Mutations of an antibody Fv modelled against a DUF3892 protein

The target is a DUF3892 domain-containing protein from Chloroflexota, possibly one domain of it: MARAKFDIVIETVRYAADGRIEMARVFERRGAAFSDHVLLSREKLLEKIKSGKKCVTGQRTEFLAGTFKTDKPVQLIGDFISTSPGANKDLLENTPIF

The starting Fv has these heavy and light variable domains: VH: EVKLEESGGGLVQPGGSMKLSCAASGFTSNLGTVDWVRQSPEKGLEWVAEIEDKDEGYAIHYAESVKGRFTVSRDDSKSSVYLQMNSLRAEDTGIYYCSGFAKSYWGQGTLVTVSA VL: QVVLTQSPGIMSASPGEKVTITCSASSSVDYIYWFQQKPGTSPKLWIYSTSNLASGVPARFRGSGSGTSYSLTISRMEAEDAATYYCQQNYSNPQTFGGGTKLEIK

Structure prediction before any mutation:
Amino acid sequence: MARAKFDIVIETVRYAADGRIEMARVFERRGAAFSDHVLLSREKLLEKIKSGKKCVTGQRTEFLAGTFKTDKPVQLIGDFISTSPGANKDLLENTPIF
Amino acid sequence: EVKLEESGGGLVQPGGSMKLSCAASGFTSNLGTVDWVRQSPEKGLEWVAEIEDKDEGYAIHYAESVKGRFTVSRDDSKSSVYLQMNSLRAEDTGIYYCSGFAKSYWGQGTLVTVSA
Amino acid sequence: QVVLTQSPGIMSASPGEKVTITCSASSSVDYIYWFQQKPGTSPKLWIYSTSNLASGVPARFRGSGSGTSYSLTISRMEAEDAATYYCQQNYSNPQTFGGGTKLEIK
């Protein structure tokens, strides 16, 4: 299979009281298509990123299934899940909170 | 403390069967995908099988060399994963490891010897 | 299946020397993993997704590469780094490991 540009699109995020991500509402690649919304815990998101899944923030384009307007790559920086280089906390910039 | 522990290895004749267990402790949540990996002097490290977690529908994949002979399963209520090995061959001899959470955690291994 | 070829098979390095271990894939992969193993112990995840150090791994380690050519580098060899290093890919089924590189201290 050819390399995919991204495997997971985070559309909205919830932060715990201590500031770390509690859960994320995402779309996941399922072969040639993407899932409907799936909730991922912080631990599950970490596992997927560590397993090589390409994660970005973004949103589904209305009326075009499987099409997304992507924003920023999501990375592990130290122990933090972040879109911001040099992060010292979990932070998904520009991602709505739910 | 996260800990994985394999058990069930030993000596078995060719054509025989054996069941390995992988028990997890110290986890506050899911092991994620669990892999079985074996190691021998002749072949080095060799991936054997994986079983994904409930969120991924417990999808299972096998190495071609063991397909049809080995069966992986998991019991989340016991935080355990199993490897049933049937029709064992000399080339299945090795140390069998379980590994979880994108291979972040490994057990100590259990020795399987298949000898005529 | 993707064959991972590691080079060298065995090498020695003096304390303070720069060490480079290579992993060549028979077809392109997006990323690889590195594992460290010492005698009598299980493998440990050392570098994930090509360049990310696993927890507790010293900063002198670096992973790099793309496509079919990957490397693990130690900027300054230390005695504790003597071990066997394996590369691994899970991009294409079946998952495969390299044959290992045994790194010894002089």
């Amino acid at each position: 299979m050819a390399r995919a540009k991204f495997d997971i699109v985070i559309e909205t995020v919830r932060y715990a009281a201590d500031g770390r991500i509690e859960m994320a509402r995402v779309f996941e690649r399922r072969g040639a298509a993407f899932s409907d919304h799936v909730l991922l815990s912080r631990e599950k998101l970490l596992e997927k990123i560590k397993s090589g899944k390409k994660c970005v923030t973004g949103q589904r384009t209305e009326f075009l299934a499987g099409t997304f307007k992507t924003d920023k790559p999501v990375q592990l920086i130290g122990d933090f899940i972040s879109t911001s280089p040099g992060a010292n906390k979990d932070l998904l910039e520009n991602t709505p909170i739910f | 403390e996260v800990k994985l522990e394999e058990s069930g290895g030993g000596l078995v004749q060719p054509g025989g069967s054996m069941k390995l267990s992988c028990a997890a402790s110290g986890f506050t949540s899911n092991l994620g995908t669990v892999d079985w990996v074996r190691q021998s002097p002749e072949k080095g490290l060799e991936w054997v099988a994986e079983i994904e977690d409930k969120d991924e529908g417990y999808a299972i994949h096998y190495a071609e060399s063991v397909k049809g002979r080995f069966t992986v399963s998991r019991d989340d209520s016991k935080s355990s994963v199993y490897l049933q090995m049937n029709s064992l061959r000399a080339e299945d001899t090795g140390i069998y490891y379980c590994s979880g959470f994108a291979k972040s955690y490994w057990g100590q291994g259990t020795l399987v010897t298949v000898s005529a | 299946q993707v064959v991972l070829t590691q080079s060298p098979g065995i090498m020695s390095a003096s304390p303070g020397e720069k060490v480079t271990i290579t992993c060549s894939a028979s077809s392109s992969v997006d990323y690889i993993y590195w594992f460290q193993q010492k005698p009598g112990t299980s493998p440990k995840l050392w570098i994930y997704s090509t360049s990310n150090l696993a927890s507790g791994v010293p900063a002198r380690f670096r992973g790099s590469g793309s496509g079919t050519s990957y490397s693990l580098t130690i900027s300054r060899m230390e005695a504790e780094d003597a071990a066997t290093y394996y590369c691994q890919q899970n991009y294409s089924n079946p998952q495969t490991f390299g044959g290992g590189t045994k790194l010894e201290i002089k």

The site centres on a helical stretch of the target, from Glu43 to Ser51. The heavy chain meets its charged first half, where Glu43 and Glu47 form hydrogen bonds and Lys44 and Lys48 pair with acidic residues of CDR-H2. The light chain covers the far end, around target Lys50, Ser51 and Gly52, and also reaches Leu76 and the target's N-terminus. Numbering is sequential along each chain and follows no antibody scheme.

All structures and outcomes here come from computation, and none has been measured. Each variant is made from the running best, initially the starting Fv, and compared with it.

1. Heavy S104G is predicted to weaken binding greatly. Ser104, in CDR-H3, only grazes target Lys50, yet with glycine the complex cannot be modelled reliably. So small a contact does not explain the loss, although glycine may make the loop too flexible. The starting Fv remains the running best.

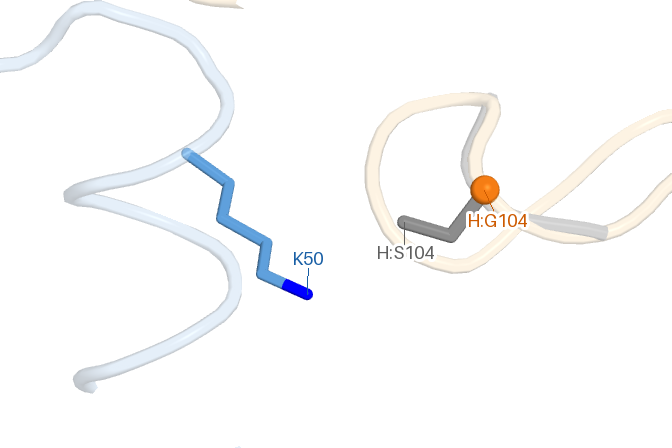
Heavy S104G near target Lys50, overlaid on the earlier pose, with the old side chain gray, the new one orange and target residues blue. The close-ups each come from a single predicted structure, whose polar contacts are dashed; only those that persist from model to model count as bonds in the text.

2. With light N90D, predicted binding falls sharply. Asn90, in CDR-L3, lies at the edge of contact with target Ser51, and the variant has no dependable binding pose. Aspartate is similar in shape but trades a hydrogen-bond donor for a negative charge, which may be costly in a sheltered position. The mutation is dropped.

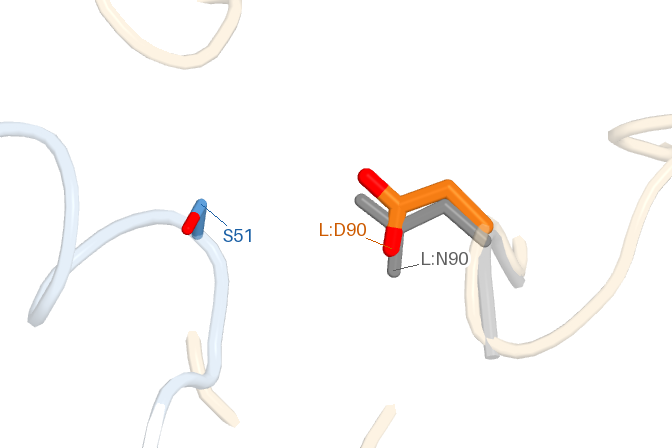
Light N90D beside target Ser51, overlaid on the earlier pose.

3. Light S49L is predicted to strengthen binding. Ser49, in CDR-L2, only brushes target Ile49, Lys50 and Gly52, whereas leucine packs against Lys50. The long hydrocarbon stem of a lysine is a plausible partner for a nonpolar side chain.

Elsewhere, heavy Ser104 gains a hydrogen bond to target Lys50, and light Asn52 gains one to the backbone of target Leu76. Heavy Asp55 replaces heavy Glu56 in a salt bridge with target Lys44. Heavy Thr33 loses its backbone hydrogen bond to target Glu47, and heavy Asp53 no longer sits near that like charge. This variant becomes the running best.

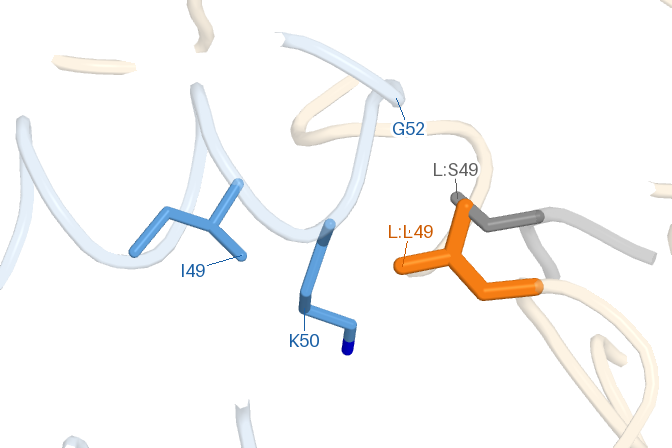
Light S49L with target Ile49, Lys50 and Gly52.

4. Together, heavy S104Y, light Y31T and light Y33E are predicted to weaken binding severely. In the running best, heavy Ser104 hydrogen-bonds to target Lys50, light Tyr33 bonds to that lysine's backbone, and light Tyr31 rests on target Gly52. No reliable complex emerges for the variant. Adding bulk to CDR-H3 while removing aromatic rings from CDR-L1 probably spoils the fit around the helix end, but the effects cannot be separated here. None is kept.

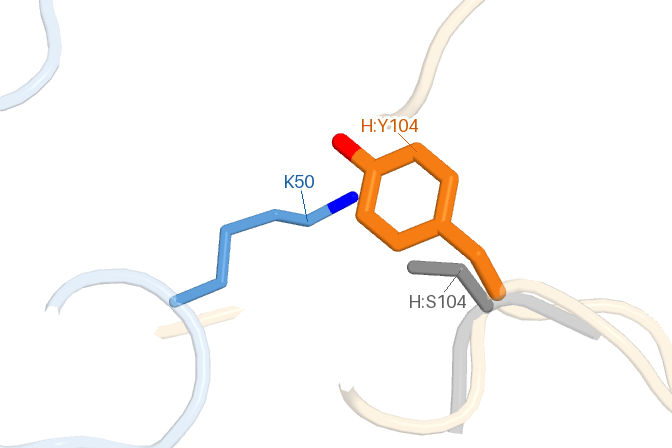
Heavy S104Y near target Lys50, overlaid on the earlier pose.

5. Light Y48S brings a large drop in predicted binding. Tyr48 is a framework residue that lies against target Lys50 and Leu76, and with serine the pose becomes uncertain. Serine is too short to cover the same surface, and in this background nothing appears to make up for the missing ring. The running best is unchanged.

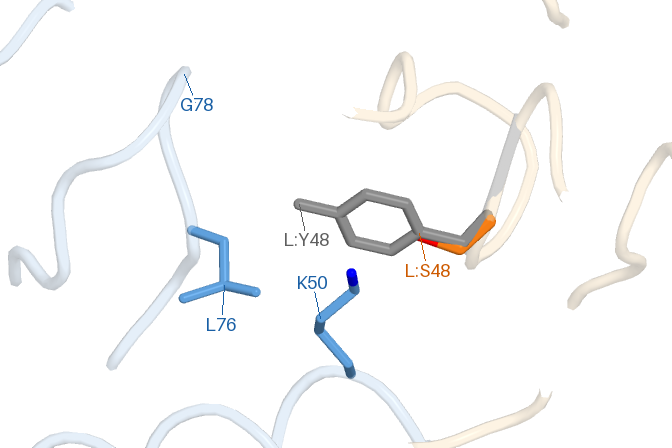
Light Y48S with target Lys50, Leu76 and Gly78, overlaid on the earlier pose.

6. The combination of heavy L31K, heavy D53R and light N52F is predicted to bind far more weakly. Beforehand, heavy Leu31 skims target Glu47, heavy Asp53 forms a salt bridge with target Lys44, and light Asn52 bonds to the backbone of target Leu76. The variant cannot be placed with confidence. Arginine would put a positive charge opposite Lys44, and a phenylalanine side chain cannot make asparagine's hydrogen bond. Either could contribute, as could the new lysine, and all three mutations are discarded.

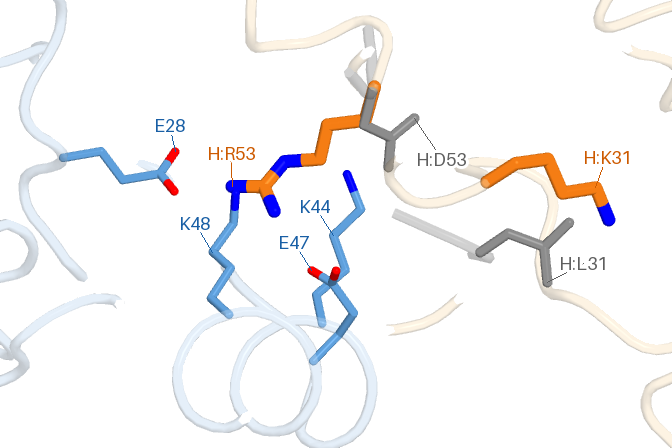
Heavy D53R and L31K with target Glu28, Lys44, Glu47 and Lys48, overlaid on the earlier pose.

7. Heavy G32L, light Y48S and light A54E jointly strengthen predicted binding. In CDR-H1, Gly32 hardly reaches target Glu47, while Leu32 packs against both Lys44 and Glu47. Light Ser48 keeps only a faint contact with target Lys50. Light position 54, in CDR-L2, previously made no steady contact and now forms a salt bridge with Lys50, though it also approaches the like charge of target Asp79.

Heavy Thr33 regains its backbone bond to target Glu47. Light Asn52 settles against target Leu76 and moves its hydrogen bond to the backbone of Gly78. Because Y48S alone was harmful in variant 5, its companions probably compensate for it, perhaps by giving Lys50 a new partner and filling space along the helix. Their separate shares are unknown. All three are carried into the new running best.

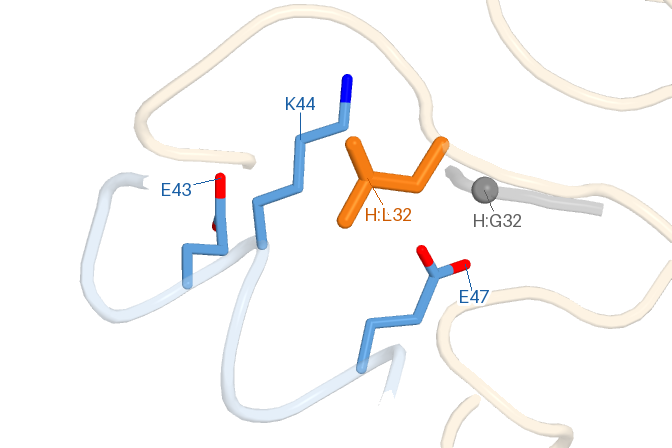
Heavy G32L with target Glu43, Lys44 and Glu47.

8. Light E54D leaves predicted binding essentially unchanged. The shorter aspartate keeps the salt bridge to target Lys50 and is no longer close to target Asp79. Either acid therefore seems adequate, and easing the apparent repulsion brings no evident gain. Glu54 stays.

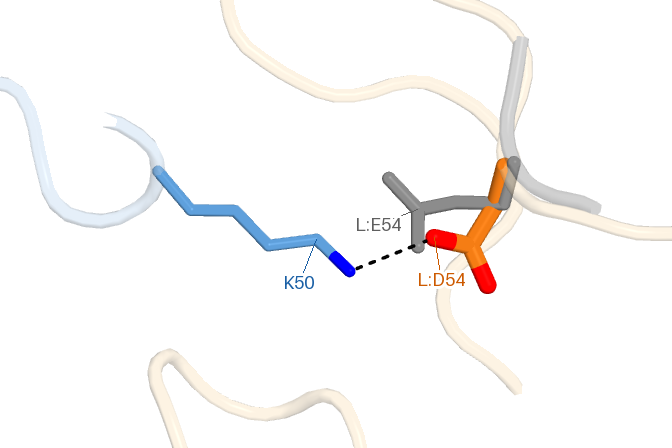
Light E54D with target Lys50.

9. Heavy T28Y, heavy S29R and light L49M are together predicted to weaken binding substantially. Thr28 and Ser29, in CDR-H1, both hydrogen-bond to target Glu43. Tyr28 makes no lasting contact, whereas Arg29 forms a salt bridge with Glu43 and a hydrogen bond to target Ser41. Light Met49 rests on target Gly52, giving up leucine's packing against Ile49 and Lys50.

Heavy Leu32 adds contact with target Glu43, and heavy Asp55 loses its salt bridge to target Lys44. The new charge pair apparently fails to offset the losses, though no single mutation can be blamed. The set is not retained.

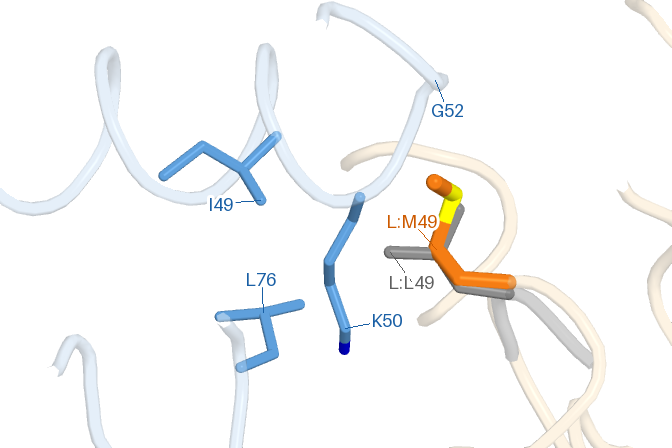
Light L49M with target Ile49, Lys50, Gly52 and Leu76.

10. For heavy L32I, the prediction is much weaker binding. Leucine packs against target Lys44 and Glu47, but isoleucine has no steady contact and the Fv shifts on the target. Also lost are the salt bridge from heavy Asp55 to target Lys44, the bond from light Tyr33 to the backbone of target Ser51, and the packing of light Leu49 on target Lys50. Isoleucine is equally large but branches nearer the backbone, which suggests that shape matters here as well as hydrophobicity. Leu32 is kept.

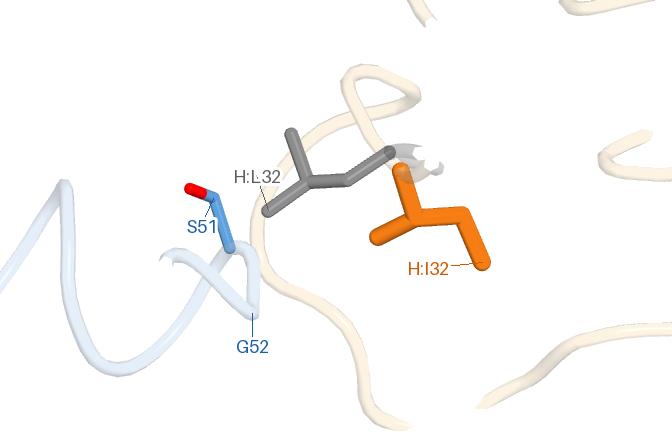
Heavy L32I with target Ser51 and Gly52, the old binder overlaid on the new pose.

11. Heavy T28Q is predicted to weaken binding markedly. The hydrogen bond from threonine to target Glu43 disappears, and glutamine finds no stable partner. Although glutamine can donate hydrogen bonds, its longer side chain may not suit the spacing. Tyrosine also lost this contact in variant 9, so a short hydroxyl-bearing residue appears preferable. Thr28 remains.

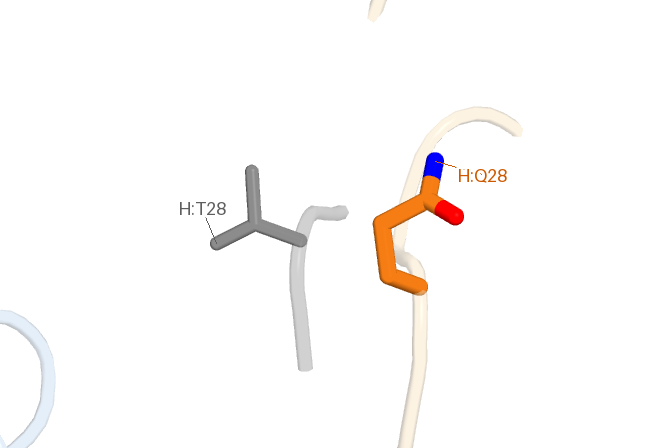
Heavy T28Q, with the old binder overlaid on the new pose and no target residue near enough to draw.

12. Predicted binding drops steeply with light Y33E. Tyrosine hydrogen-bonds to the backbone of target Lys50 and Ser51, while glutamate scarcely contacts Lys50. Exposed carbonyls at a helix end need a donor, which a carboxylate cannot supply, and this may explain why an acid fails even beside a lysine.

Target Ser51 also loses its contacts with heavy Ala102 and light Asn90, and heavy Asp55 loses its salt bridge. New contacts form from heavy Leu32, light Asp30 and light Tyr31 to target Glu43, Arg3 and Ser51, respectively, but do not appear to compensate. This mutation may account for much of the loss in variant 4, and it is not adopted.

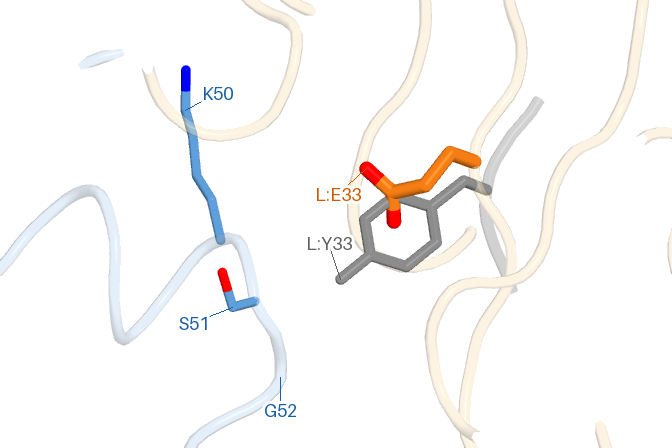
Light Y33E with target Lys50, Ser51 and Gly52.

13. Heavy D55S makes little difference to predicted binding. Asp55, in CDR-H2, packs against target Lys44 and forms a salt bridge with it, whereas serine barely reaches it. Heavy Glu56 now packs on that lysine, so neighbouring acids probably make Asp55 dispensable. The running best stands.

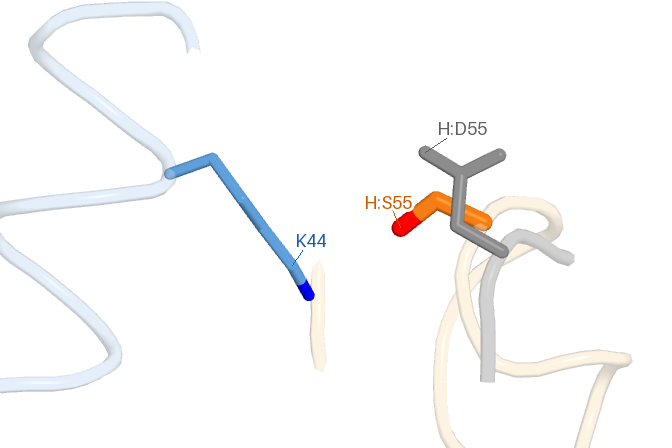
Heavy D55S with target Lys44.

14. Combining heavy T28K, light N52D and light Y91F is predicted to weaken binding greatly. In the running best, heavy Thr28 bonds to target Glu43, light Asn52 contacts target Leu76 and the Gly78 backbone, and light Tyr91 lies against target Arg3. The variant yields no trustworthy pose. Losing Thr28 was already costly in variant 11, and Asp52 would bring a negative charge near target Asp79, but neither mutation is isolated here. All three are set aside.

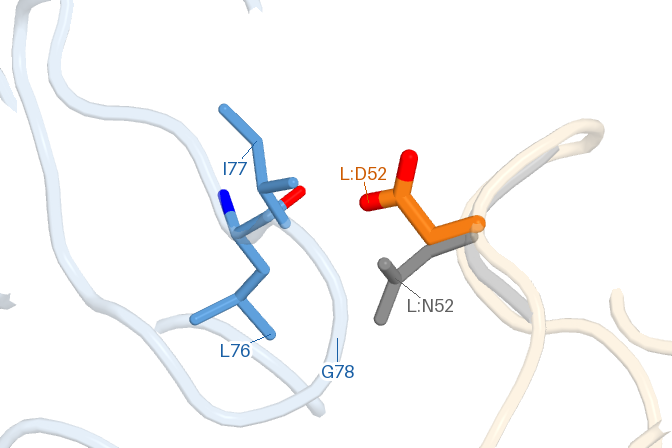
Light N52D with target Leu76, Ile77 and Gly78, overlaid on the earlier pose.

15. With heavy S29Q, binding is predicted to stay about the same. Serine's hydrogen bond to target Glu43 gives way to faint contacts with Ser41 and Glu43. Meanwhile, light Leu49 gains packing on target Leu76, and light Asn52 on target Ile77 and Gly78. These gains may offset the loss, or position 29 may simply matter less than position 28. Ser29 is retained.

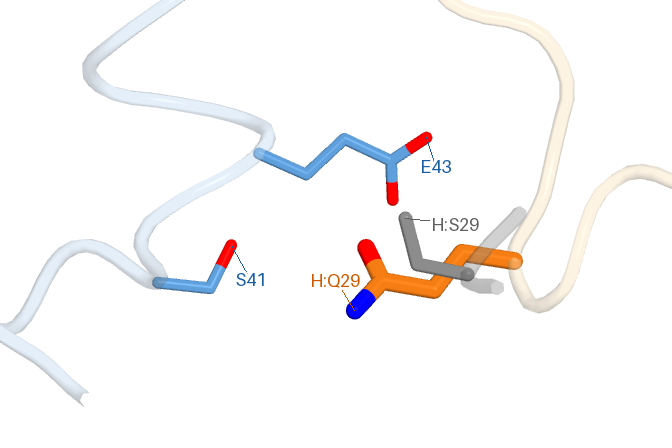
Heavy S29Q with target Ser41 and Glu43.

16. Light L49T, N52R and N90W together weaken predicted binding. Thr49 only brushes the surface around target Ile49 and Lys50 that leucine packed against. Arg52 preserves the contacts with target Leu76 and Gly78 but places a positive charge near Lys50. Trp90 keeps a hydrogen bond to the backbone of target Ser51 and adds packing there.

Light Tyr33 also gains packing on target Ser51, and heavy Glu56 on target Lys44, while heavy Thr28 loses its bond to target Glu43. Poorer packing and repulsion at Lys50 are plausible, unseparated causes. The variant is not taken forward.

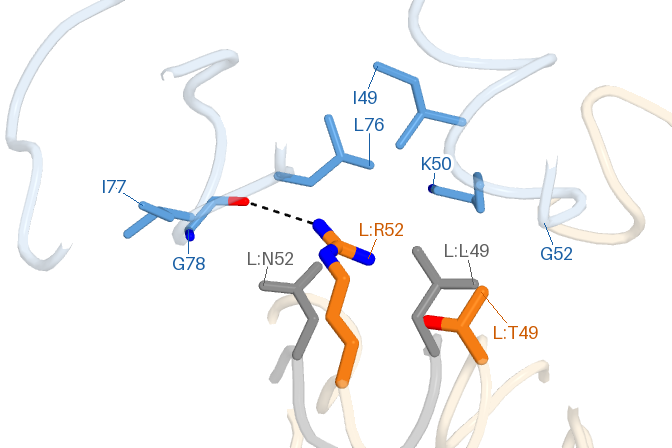
Light N52R and L49T with target Ile49, Lys50, Gly52, Leu76, Ile77 and Gly78.

17. Heavy F101L is predicted to strengthen binding. Phe101, in CDR-H3, packs against target Glu43, Leu46 and Glu47, and leucine retains the glutamate contacts while giving up Leu46. Heavy Leu32 extends its packing to Glu43, and heavy Asp55 loses the salt bridge that variant 13 suggested was dispensable. The contacts alone do not explain the gain, though a smaller side chain may let the heavy chain sit more comfortably on the helix. This variant is the new running best.

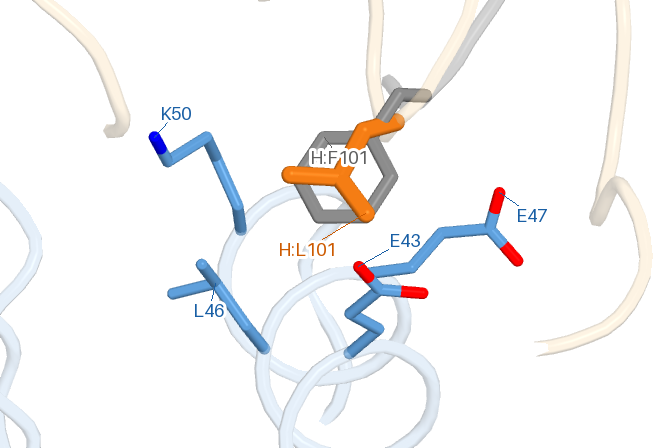
Heavy F101L with target Glu43, Leu46, Glu47 and Lys50.

18. Light D30N has no appreciable effect on predicted binding. Asp30, in CDR-L1, just grazes target Lys54, whereas asparagine packs against target Arg3 and hydrogen-bonds to it. Heavy Ser29 also gains a backbone hydrogen bond to target Glu43. Contacts with the target's N-terminus may be too peripheral to add much. Asp30 is kept.

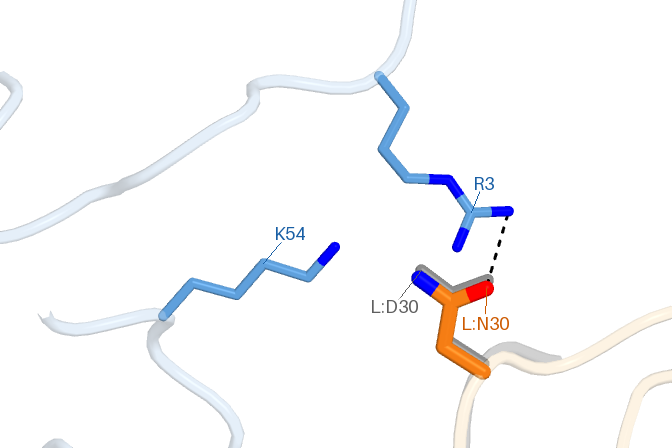
Light D30N with target Arg3 and Lys54.

The best design overall is variant 17, which carries heavy G32L and F101L with light Y48S, S49L and A54E. Its interface is modelled with confidence, and it is predicted to bind far more strongly than the starting Fv.

Its sequences are: VH: EVKLEESGGGLVQPGGSMKLSCAASGFTSNLLTVDWVRQSPEKGLEWVAEIEDKDEGYAIHYAESVKGRFTVSRDDSKSSVYLQMNSLRAEDTGIYYCSGLAKSYWGQGTLVTVSA VL: QVVLTQSPGIMSASPGEKVTITCSASSSVDYIYWFQQKPGTSPKLWISLTSNLESGVPARFRGSGSGTSYSLTISRMEAEDAATYYCQQNYSNPQTFGGGTKLEIK

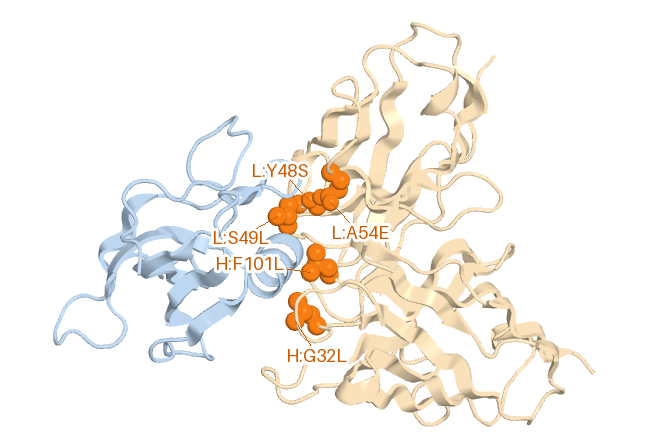
The whole final complex, with the target pale blue, the binder pale orange and side chains that differ from the start as orange spheres.

The predictions favor a binder that lays nonpolar side chains along the stems of the helix's charged residues and offers polar partners to their tips. At target Glu43, Lys44 and Glu47, this means leucines at heavy 32 and 101, with a short hydroxyl-bearing residue at heavy 28. Heavy Asp53 and Glu56 supply acids for target Lys44, and Glu56 also for Lys48.

At target Lys50, the favored arrangement is leucine at light 49, glutamate or aspartate at light 54, and serine at heavy 104. The backbone at the helix end is met by hydrogen-bond donors, notably light Tyr33 and Asn90, while light Asn52 bonds to the backbone of target Gly78. Heavy 29, heavy 55 and light 30 tolerate the single polar replacements tried.

The predictions disfavor acids at light 33 and 90, isoleucine at heavy 32, glycine at heavy 104, longer side chains at heavy 28, and removal of light Tyr48 without compensating changes. Positive charges facing target Lys44 or Lys50 also look unfavorable, although that evidence comes only from combined mutations.